# Designing a minibinder against a BrnT family toxin

The target is a BrnT family toxin from Pseudomonadota.

Target sequence: MELEYDPNKRDKTLTERGLDFARAVEVFAGHHFTLEDTREEYVESRYITVGTLDGRMIVMVWTPRGEARRIISMRKANDREQARYAHRLG

Starting binder: NIYKEIVKKLSKFSKKEKEEEVKKMLKKNGFKKTAKIFYSALDSDDEPSFEFVEITNEILKEIKKTGNYEEGLLKILEAAIEYLKEYEKQ

Modelled complex:
């Protein structure tokens, strides 16, 4: 699996949140689940994935780019999300 | 965000007042713009709630199938109000 991302947003997210877009492949390789965001007719399909990184539940937004996945954002799951989705991640 | 404040104002309305306001907004702004006001109330920095996107996707899909725009908009509004109340308690 190949990744793409805006380098400036990757660096900012890493600095501010301690989350590295480059490690998204680890999230996709573990237990996770994905929802397509269809609230708008986006030019590119937009997906939301809940998974884990270093034992922490995280939420990623991404879009397909040919064979690659472009990471748009990555954040820690909030308390409500953790309570609601922990059982779906095993 | 301006959408959050609009939904908060509507949350203080009675059921009948909400119905009348949604009719007015639908007639004035159309479906797409009115729906966007309601489902954008919970979007923080383009990082949407997975749960709210999941619920909103299903309501929007139902609206496309049935054509019940007013009823569907009310469902999105009520979901947005419910989630905003929970987020403000944290």
């Amino acid at each position: 699996m190949e990744l793409e991302y805006d380098p400036n947003k990757r660096d900012k997210t890493l600095t501010e949140r301690g989350l590295d877009f480059a490690r998204a492949v680890e999230v996709f390789a573990g237990h996770h689940f994905t929802l397509e965001d269809t609230r708008e007719e986006y030019v590119e399909s937009r997906y939301i994935t809940v998974g884990t990184l270093d034992g922490r539940m995280i939420v990623m937004v991404w879009t397909p780019r040919g064979e690659a996945r472009r990471i748009i954002s990555m954040r820690k799951a909030n308390d409500r999300e953790q309570a609601r989705y922990a059982h779906r991640l095993g | 965000n301006i959408y959050k404040e609009i939904v908060k104002k509507l949350s203080k309305f009675s059921k009948k007042e909400k119905e009348e306001e949604v009719k007015k907004m639908l007639k004035k702004n159309g479906f797409k713009k009115t729906a966007k006001i309601f489902y954008s109330a919970l979007d923080s920095d383009d990082e949407p709630s997975f749960e709210f996107v999941e619920i909103t996707n299903e309501i929007l899909k139902e609206i496309k199938k049935t054509g019940n725009y007013e009823e569907g908009l009310l469902k999105i509004l009520e979901a947005a109000i419910e989630y905003l109340k929970e987020y403000e308690k944290q």

Every structure and outcome here is predicted; nothing was measured.

## Step 1

Problem: Suppose the binder receives K32R, P48Q and V53G. What happens to binding?

Solution: It likely weakens sharply, so the starting design remains the current lead. Binder loop residue Pro48 touches target Ile48 and Arg75, while Val53 nestles against target Leu35, Asp37, Arg39 and Ile48. Lys32 is peripheral. The variant has no reliable pose, perhaps because glycine leaves a gap and glutamine loosens the loop.

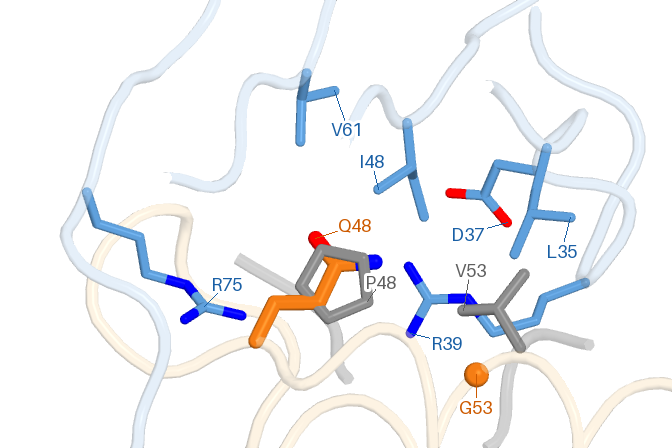
P48Q and V53G near target Leu35, Ile48 and Arg75, with old side chains gray, new ones orange and target residues blue. Only one of the repeated predictions is pictured each time, with dashes for its possible hydrogen bonds; the discussion ignores those that don't recur across predictions.

## Step 2

Problem: Do D43Q and E47L leave binding increased, decreased or unchanged?

Solution: Greatly decreased, by prediction. Binder Asp43 and Glu47 form salt bridges with target Arg39 and Arg17, respectively. Neutral replacements cannot, and no dependable complex emerges.

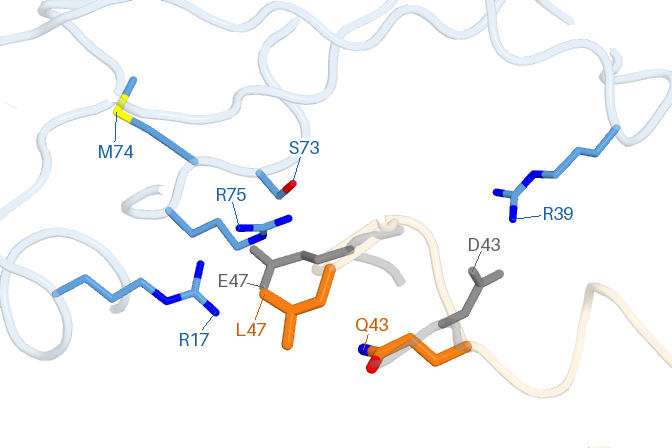
D43Q and E47L near target Arg17, Arg39 and Arg75.

## Step 3

Problem: Would Y39E, E51Q and E54R set the binder back?

Solution: Yes, predicted binding worsens greatly. Binder Tyr39 grips target Arg39 and Glu40, Glu51 pairs with target Arg80 and Arg84, and Glu54 touches target Leu35. The new pose is uncertain; losing both a ring and salt bridges may explain that.

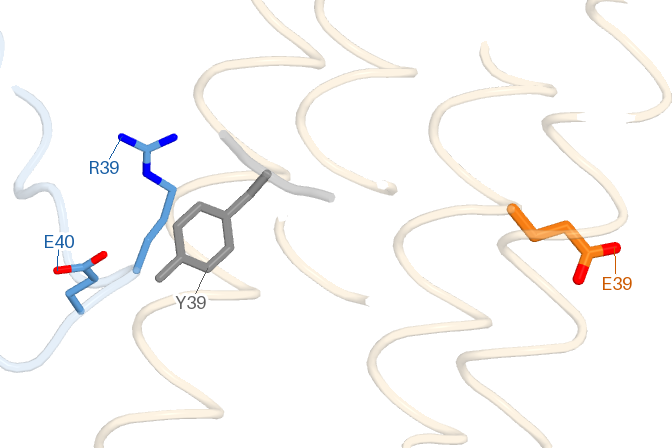
Y39E, overlaid on the earlier pose, beside target Arg39 and Glu40.

## Step 4

Problem: Can I make E54A, K64M and Y87E without losing binding?

Solution: No, binding likely drops. Binder Ala54 only grazes target Leu35, and positions 64 and 87 lose faint contacts. Binder Asn57 also loses some hold on target Thr38 and Arg39.

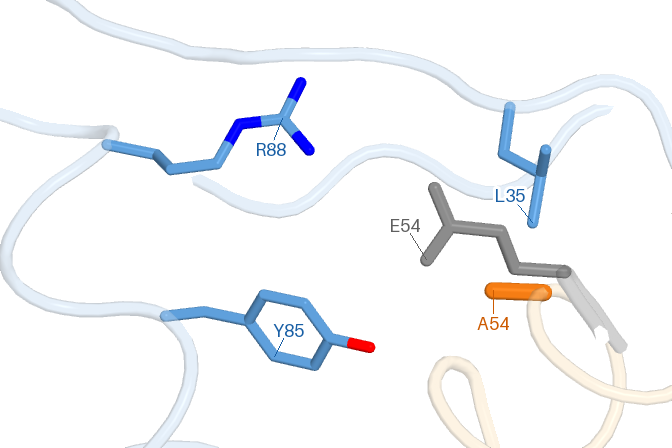
E54A near target Leu35, Tyr85 and Arg88.

## Step 5

Problem: Do E47N and E58K strengthen the binder's hold?

Solution: Yes, in the prediction, and this becomes the current lead. Binder Asn47 gives up glutamate's salt bridge but hydrogen-bonds to target Ser73, Arg75 and the Val59 backbone, while binder Asp45 takes over target Arg17. A compact amide seems to suit these strands. Position 58 makes no lasting contact, though its contribution cannot be separated.

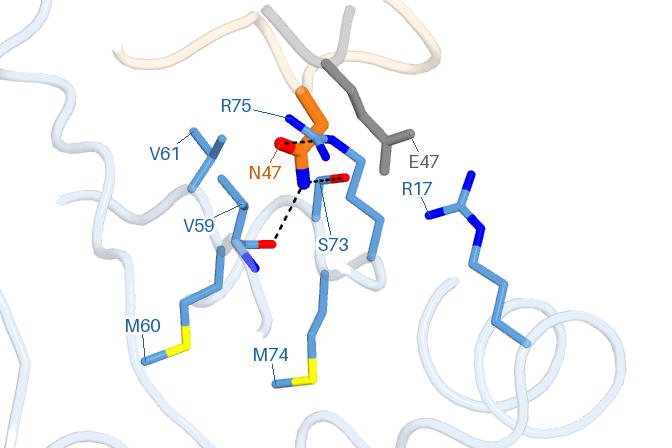
E47N among target Val59, Val61, Ser73 and Arg75.

## Step 6

Problem: Suppose E51M and N57K are introduced. How does binding respond?

Solution: It probably weakens drastically, and no trustworthy pose appears. Methionine cannot keep binder Glu51's salt bridges. Lysine is poorly shaped to copy binder Asn57's hydrogen bonds to the backbone of target Glu36, Thr38 and Arg39.

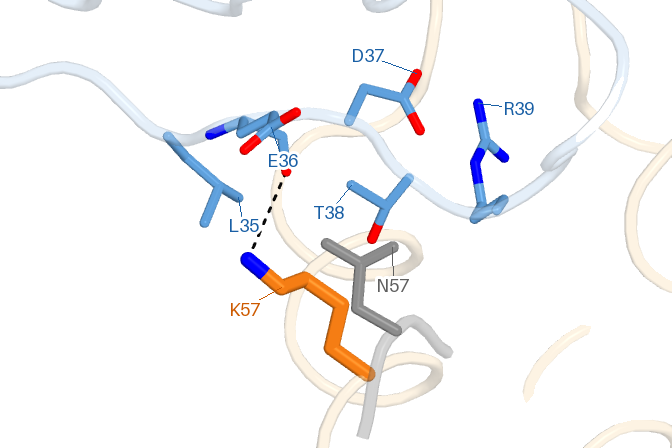
N57K beside target Glu36, Thr38 and Arg39.

## Step 7

Problem: How would you classify the effect of D45H, N47Y and Q90Y on binding?

Solution: As a predicted decrease. Binder His45 lets go of target Arg17 and Ser73. Tyr47, perhaps too large for asparagine's site, reaches toward target Asp37 and Arg46, and neighboring Pro48 loses its contacts. Tyr90 lacks glutamine's backbone bonds to target Asp79 and Arg80.

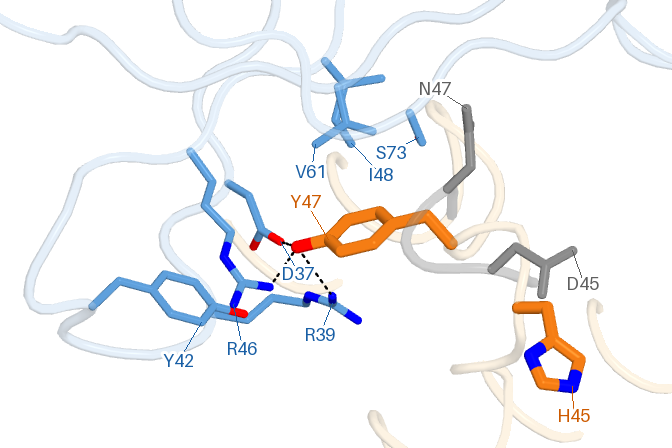
N47Y and D45H near target Asp37, Arg46 and Ser73.

## Step 8

Problem: Would Y39W and P48G be a move backward?

Solution: Yes, a large one is predicted, with no convincing pose. Tryptophan may crowd binder Tyr39's site on target Arg39 and Glu40, while glycine removes the rigid ring resting on target Ile48.

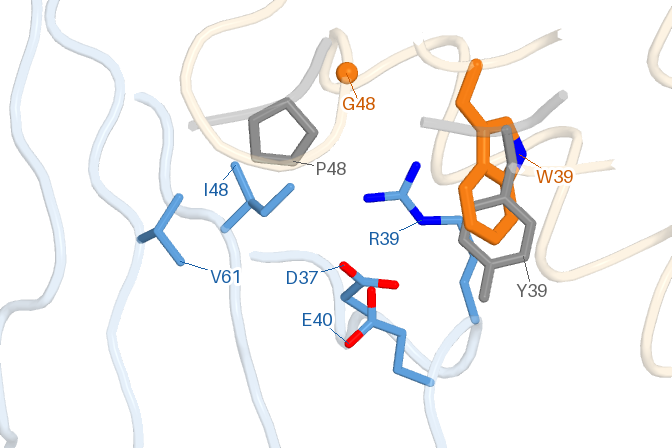
Y39W and P48G near target Arg39, Glu40 and Ile48.

## Step 9

Problem: Can I order Y83I and E86D without worrying about binding?

Solution: Yes, binding should improve, and both join the current lead. Binder Ile83 touches target Arg80 as tyrosine did. The shorter Asp86 keeps its salt bridge to that arginine and now packs against it too, while binder Tyr87 reaches target Asn78. A snugger fit is plausible.

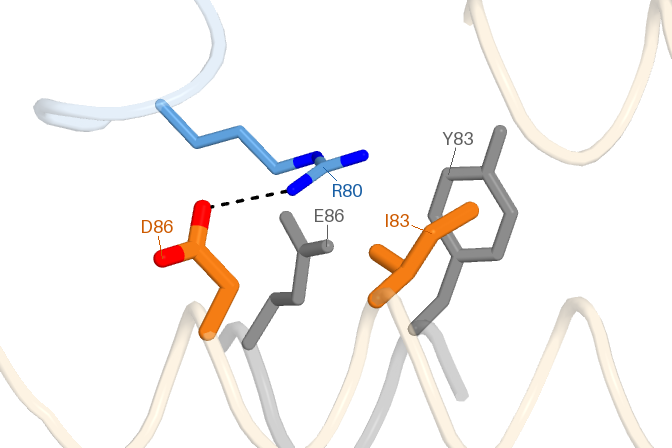
Y83I and E86D around target Arg80.

## Step 10

Problem: Do L10F, K15R and S44G tighten the binder's grip?

Solution: Yes, predicted binding strengthens, and all three enter the current lead. None steadily touches the target before or after, so the contacts offer little explanation. Binder Asn47 gains a backbone bond to target Arg75, while binder Asp46 leaves target Ile72.

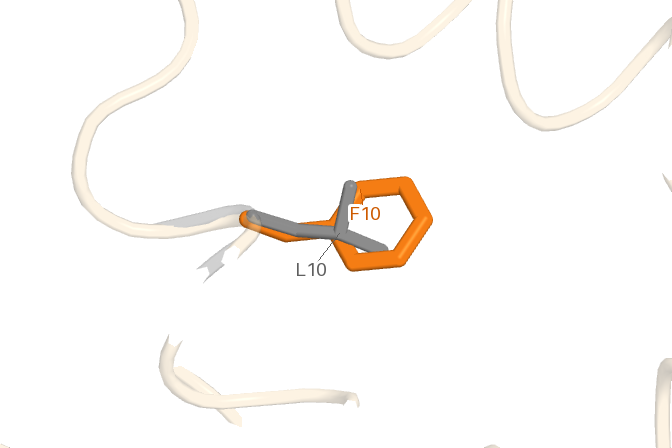
L10F, with no target residue close enough to draw.

## Step 11

Problem: Suppose the binder takes Y39G and F50Q. What becomes of binding?

Solution: It likely falls steeply, with no credible pose. Binder Phe50 covers a largely hydrophobic patch of target Phe33, Thr34, Leu35, Ile48, Val50 and Tyr85. Polar glutamine presumably fits poorly there, and glycine strips away binder Tyr39's ring.

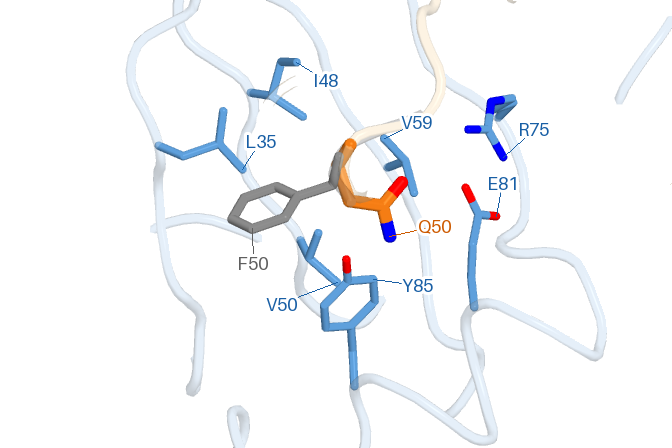
F50Q among target Leu35, Ile48, Val50 and Tyr85.

## Step 12

Problem: Is binding increased, decreased or unchanged by L60D, D86E and Y87M?

Solution: Sharply decreased, in the model. Binder Leu60 and Tyr87 lean on target Arg39 and Arg80, respectively, but their replacements merely brush them. Binder Glu86 touches Arg80 without the salt bridge. Packing against these arginines may matter alongside charge.

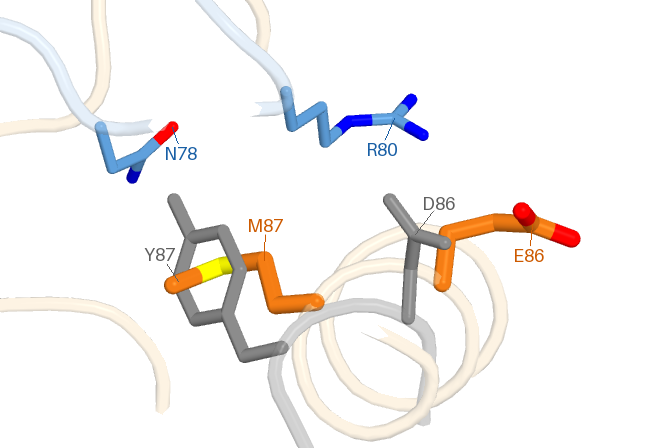
D86E and Y87M near target Asn78 and Arg80.

## Step 13

Problem: Would N47Y and E51Y cost the binder ground?

Solution: Yes, predicted binding is far worse. Binder Tyr47 only rests on target Arg75, without asparagine's hydrogen bonds. Tyr51 touches target Arg84 but forfeits both salt bridges.

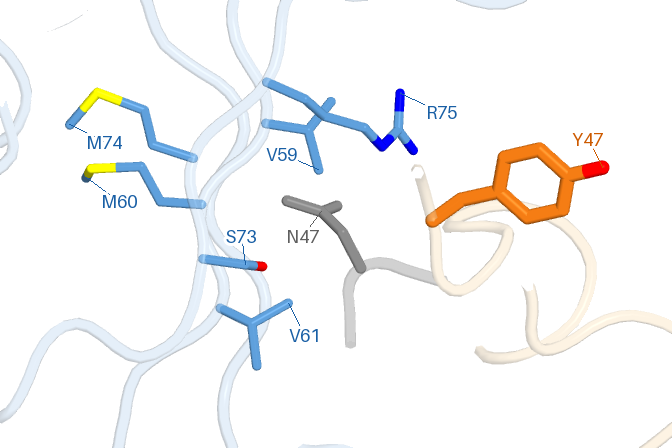
N47Y near target Val59, Ser73 and Arg75.

## Step 14

Problem: Can I introduce N47W and E51D and keep binding?

Solution: No, binding likely drops a long way. Binder Trp47 keeps only packing on target Arg75. Asp51 still pairs with target Arg80, but loses the Arg84 bridge and approaches like-charged target Glu81, suggesting that glutamate's reach matters.

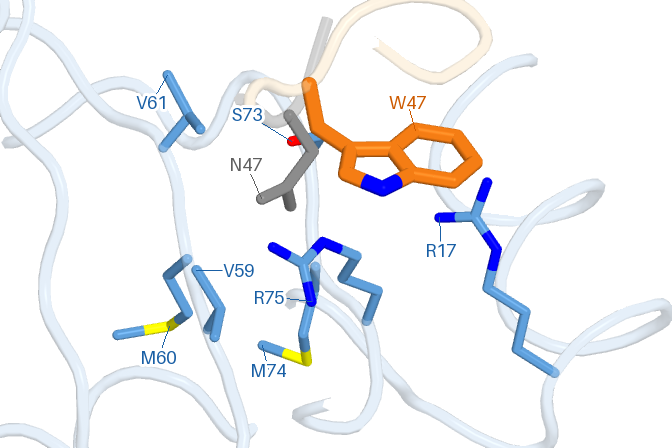
N47W near target Val59, Ser73 and Arg75.

## Step 15

Problem: Do Y39H, D43I and N47Y strengthen the hold on the target?

Solution: No, predicted binding is much weaker and the pose unresolved. The edits shrink one ring and remove one charge that engage target Arg39, and replace the amide bonded to target Ser73 and Arg75.

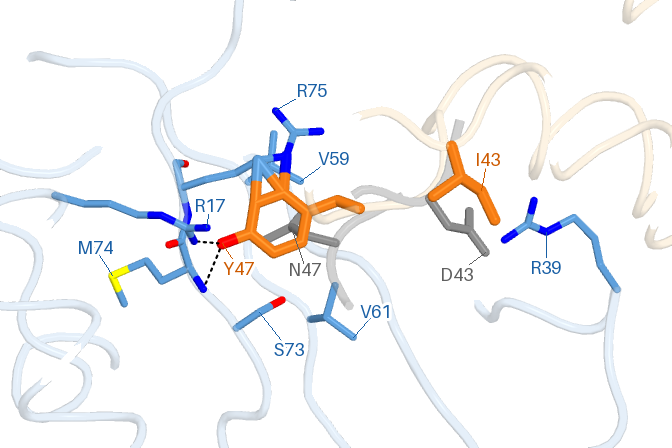
N47Y and D43I near target Arg39, Ser73 and Arg75.

## Step 16

Problem: Suppose K36A and N47L go in. What happens at the interface?

Solution: Binding probably weakens severely. Binder Ala36 loses lysine's salt bridge to target Glu40. Leu47 packs widely, including on target Val59, Val61 and Met74, but makes no hydrogen bonds, so filling this site may not suffice.

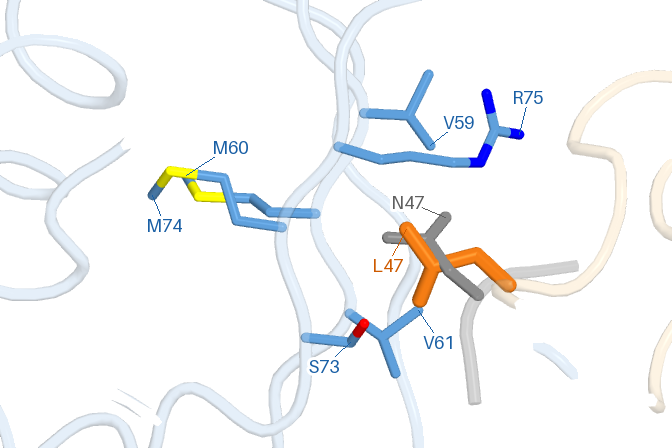
N47L among target Val59, Val61, Met74 and Arg75.

## Step 17

Problem: With P48E and Q90Y, does binding rise, fall or stay level?

Solution: It is predicted to fall. Binder Glu48 keeps the backbone bond to target Arg75 and pairs with target Arg46, but leaves target Ile48. Tyr90 only skims target Asp79, and binder Tyr39 and Asp45 shed contacts, possibly because the loop shifts.

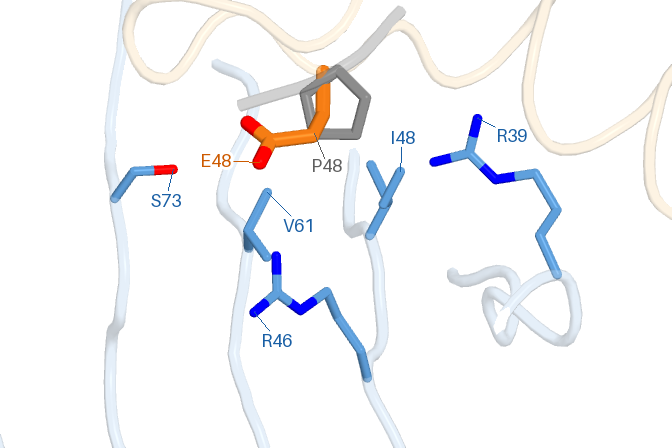
P48E near target Arg46, Ile48 and Val61.

## Step 18

Problem: Would F50L, E54Q and D86H be a setback?

Solution: Yes, predicted binding worsens considerably. Binder Leu50 stays on target Ile48, Val50 and Tyr85 but loses Phe33, Thr34 and Leu35. Gln54 gains a hydrogen bond to target Tyr85, while His86 trades its salt bridge with target Arg80 for a hydrogen bond.

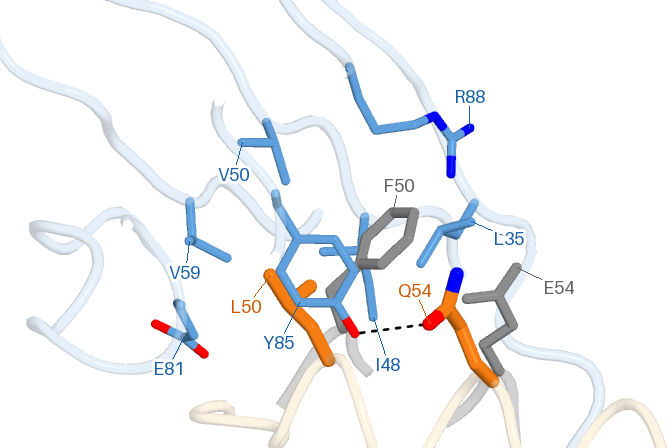
F50L and E54Q near target Leu35, Val50 and Tyr85.

## Step 19

Problem: Can I order F50K and I83M without risking binding?

Solution: No, binding likely drops heavily, and the binder finds no reliable pose. Lysine would bring a charge into Phe50's hydrophobic site, a likely penalty, though swapping binder Ile83 beside target Arg80 may contribute.

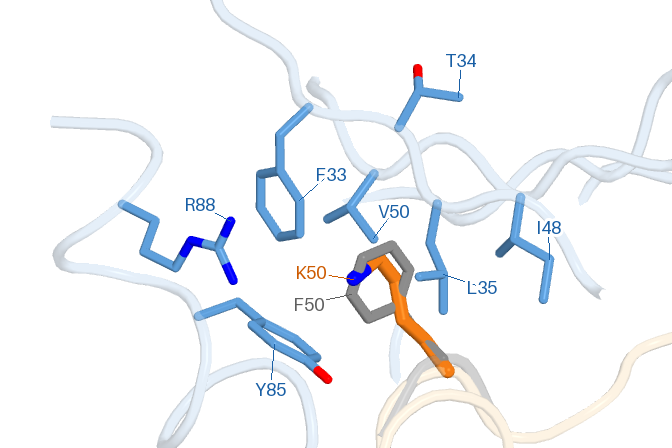
F50K among target Phe33, Leu35, Val50 and Tyr85.

## What the predictions favor

The best design comes from step 10 and carries L10F, K15R, S44G, E47N, E58K, Y83I and E86D. Its predicted binding is far better than the starting binder's, with a confidently modelled interface.

Final binder: NIYKEIVKKFSKFSRKEKEEEVKKMLKKNGFKKTAKIFYSALDGDDNPSFEFVEITNKILKEIKKTGNYEEGLLKILEAAIEILKDYEKQ

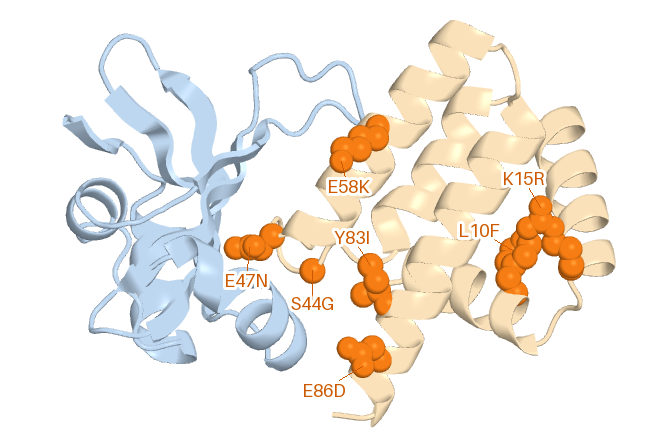
The final complex, with the target pale blue, the binder pale orange and changed side chains as orange spheres.

The edits always come in groups, so single-position preferences are inferences. The predictions favor a hydrophobic center, with binder Phe50 spanning the patch around target Leu35, Ile48 and Val50, flanked by Pro48 and Val53. They also favor compact amides: binder Asn47 against target Val59, Ser73 and Arg75, and binder Asn57 along the backbone from target Glu36 to Arg39.

Around these, the target's basic residues call for acids. Binder Asp43 meets target Arg39, Asp45 meets Arg17, Asp46 meets Lys9, Glu51 meets Arg80 and Arg84, and Asp86 meets Arg80. Binder Tyr39 and Leu60 add packing on target Arg39, and binder Lys36 balances target Glu40.

The models argue against bulky or purely hydrophobic residues at binder position 47, smaller or polar ones at 50, replacing Tyr39 or Pro48, and neutralizing or shortening Glu51.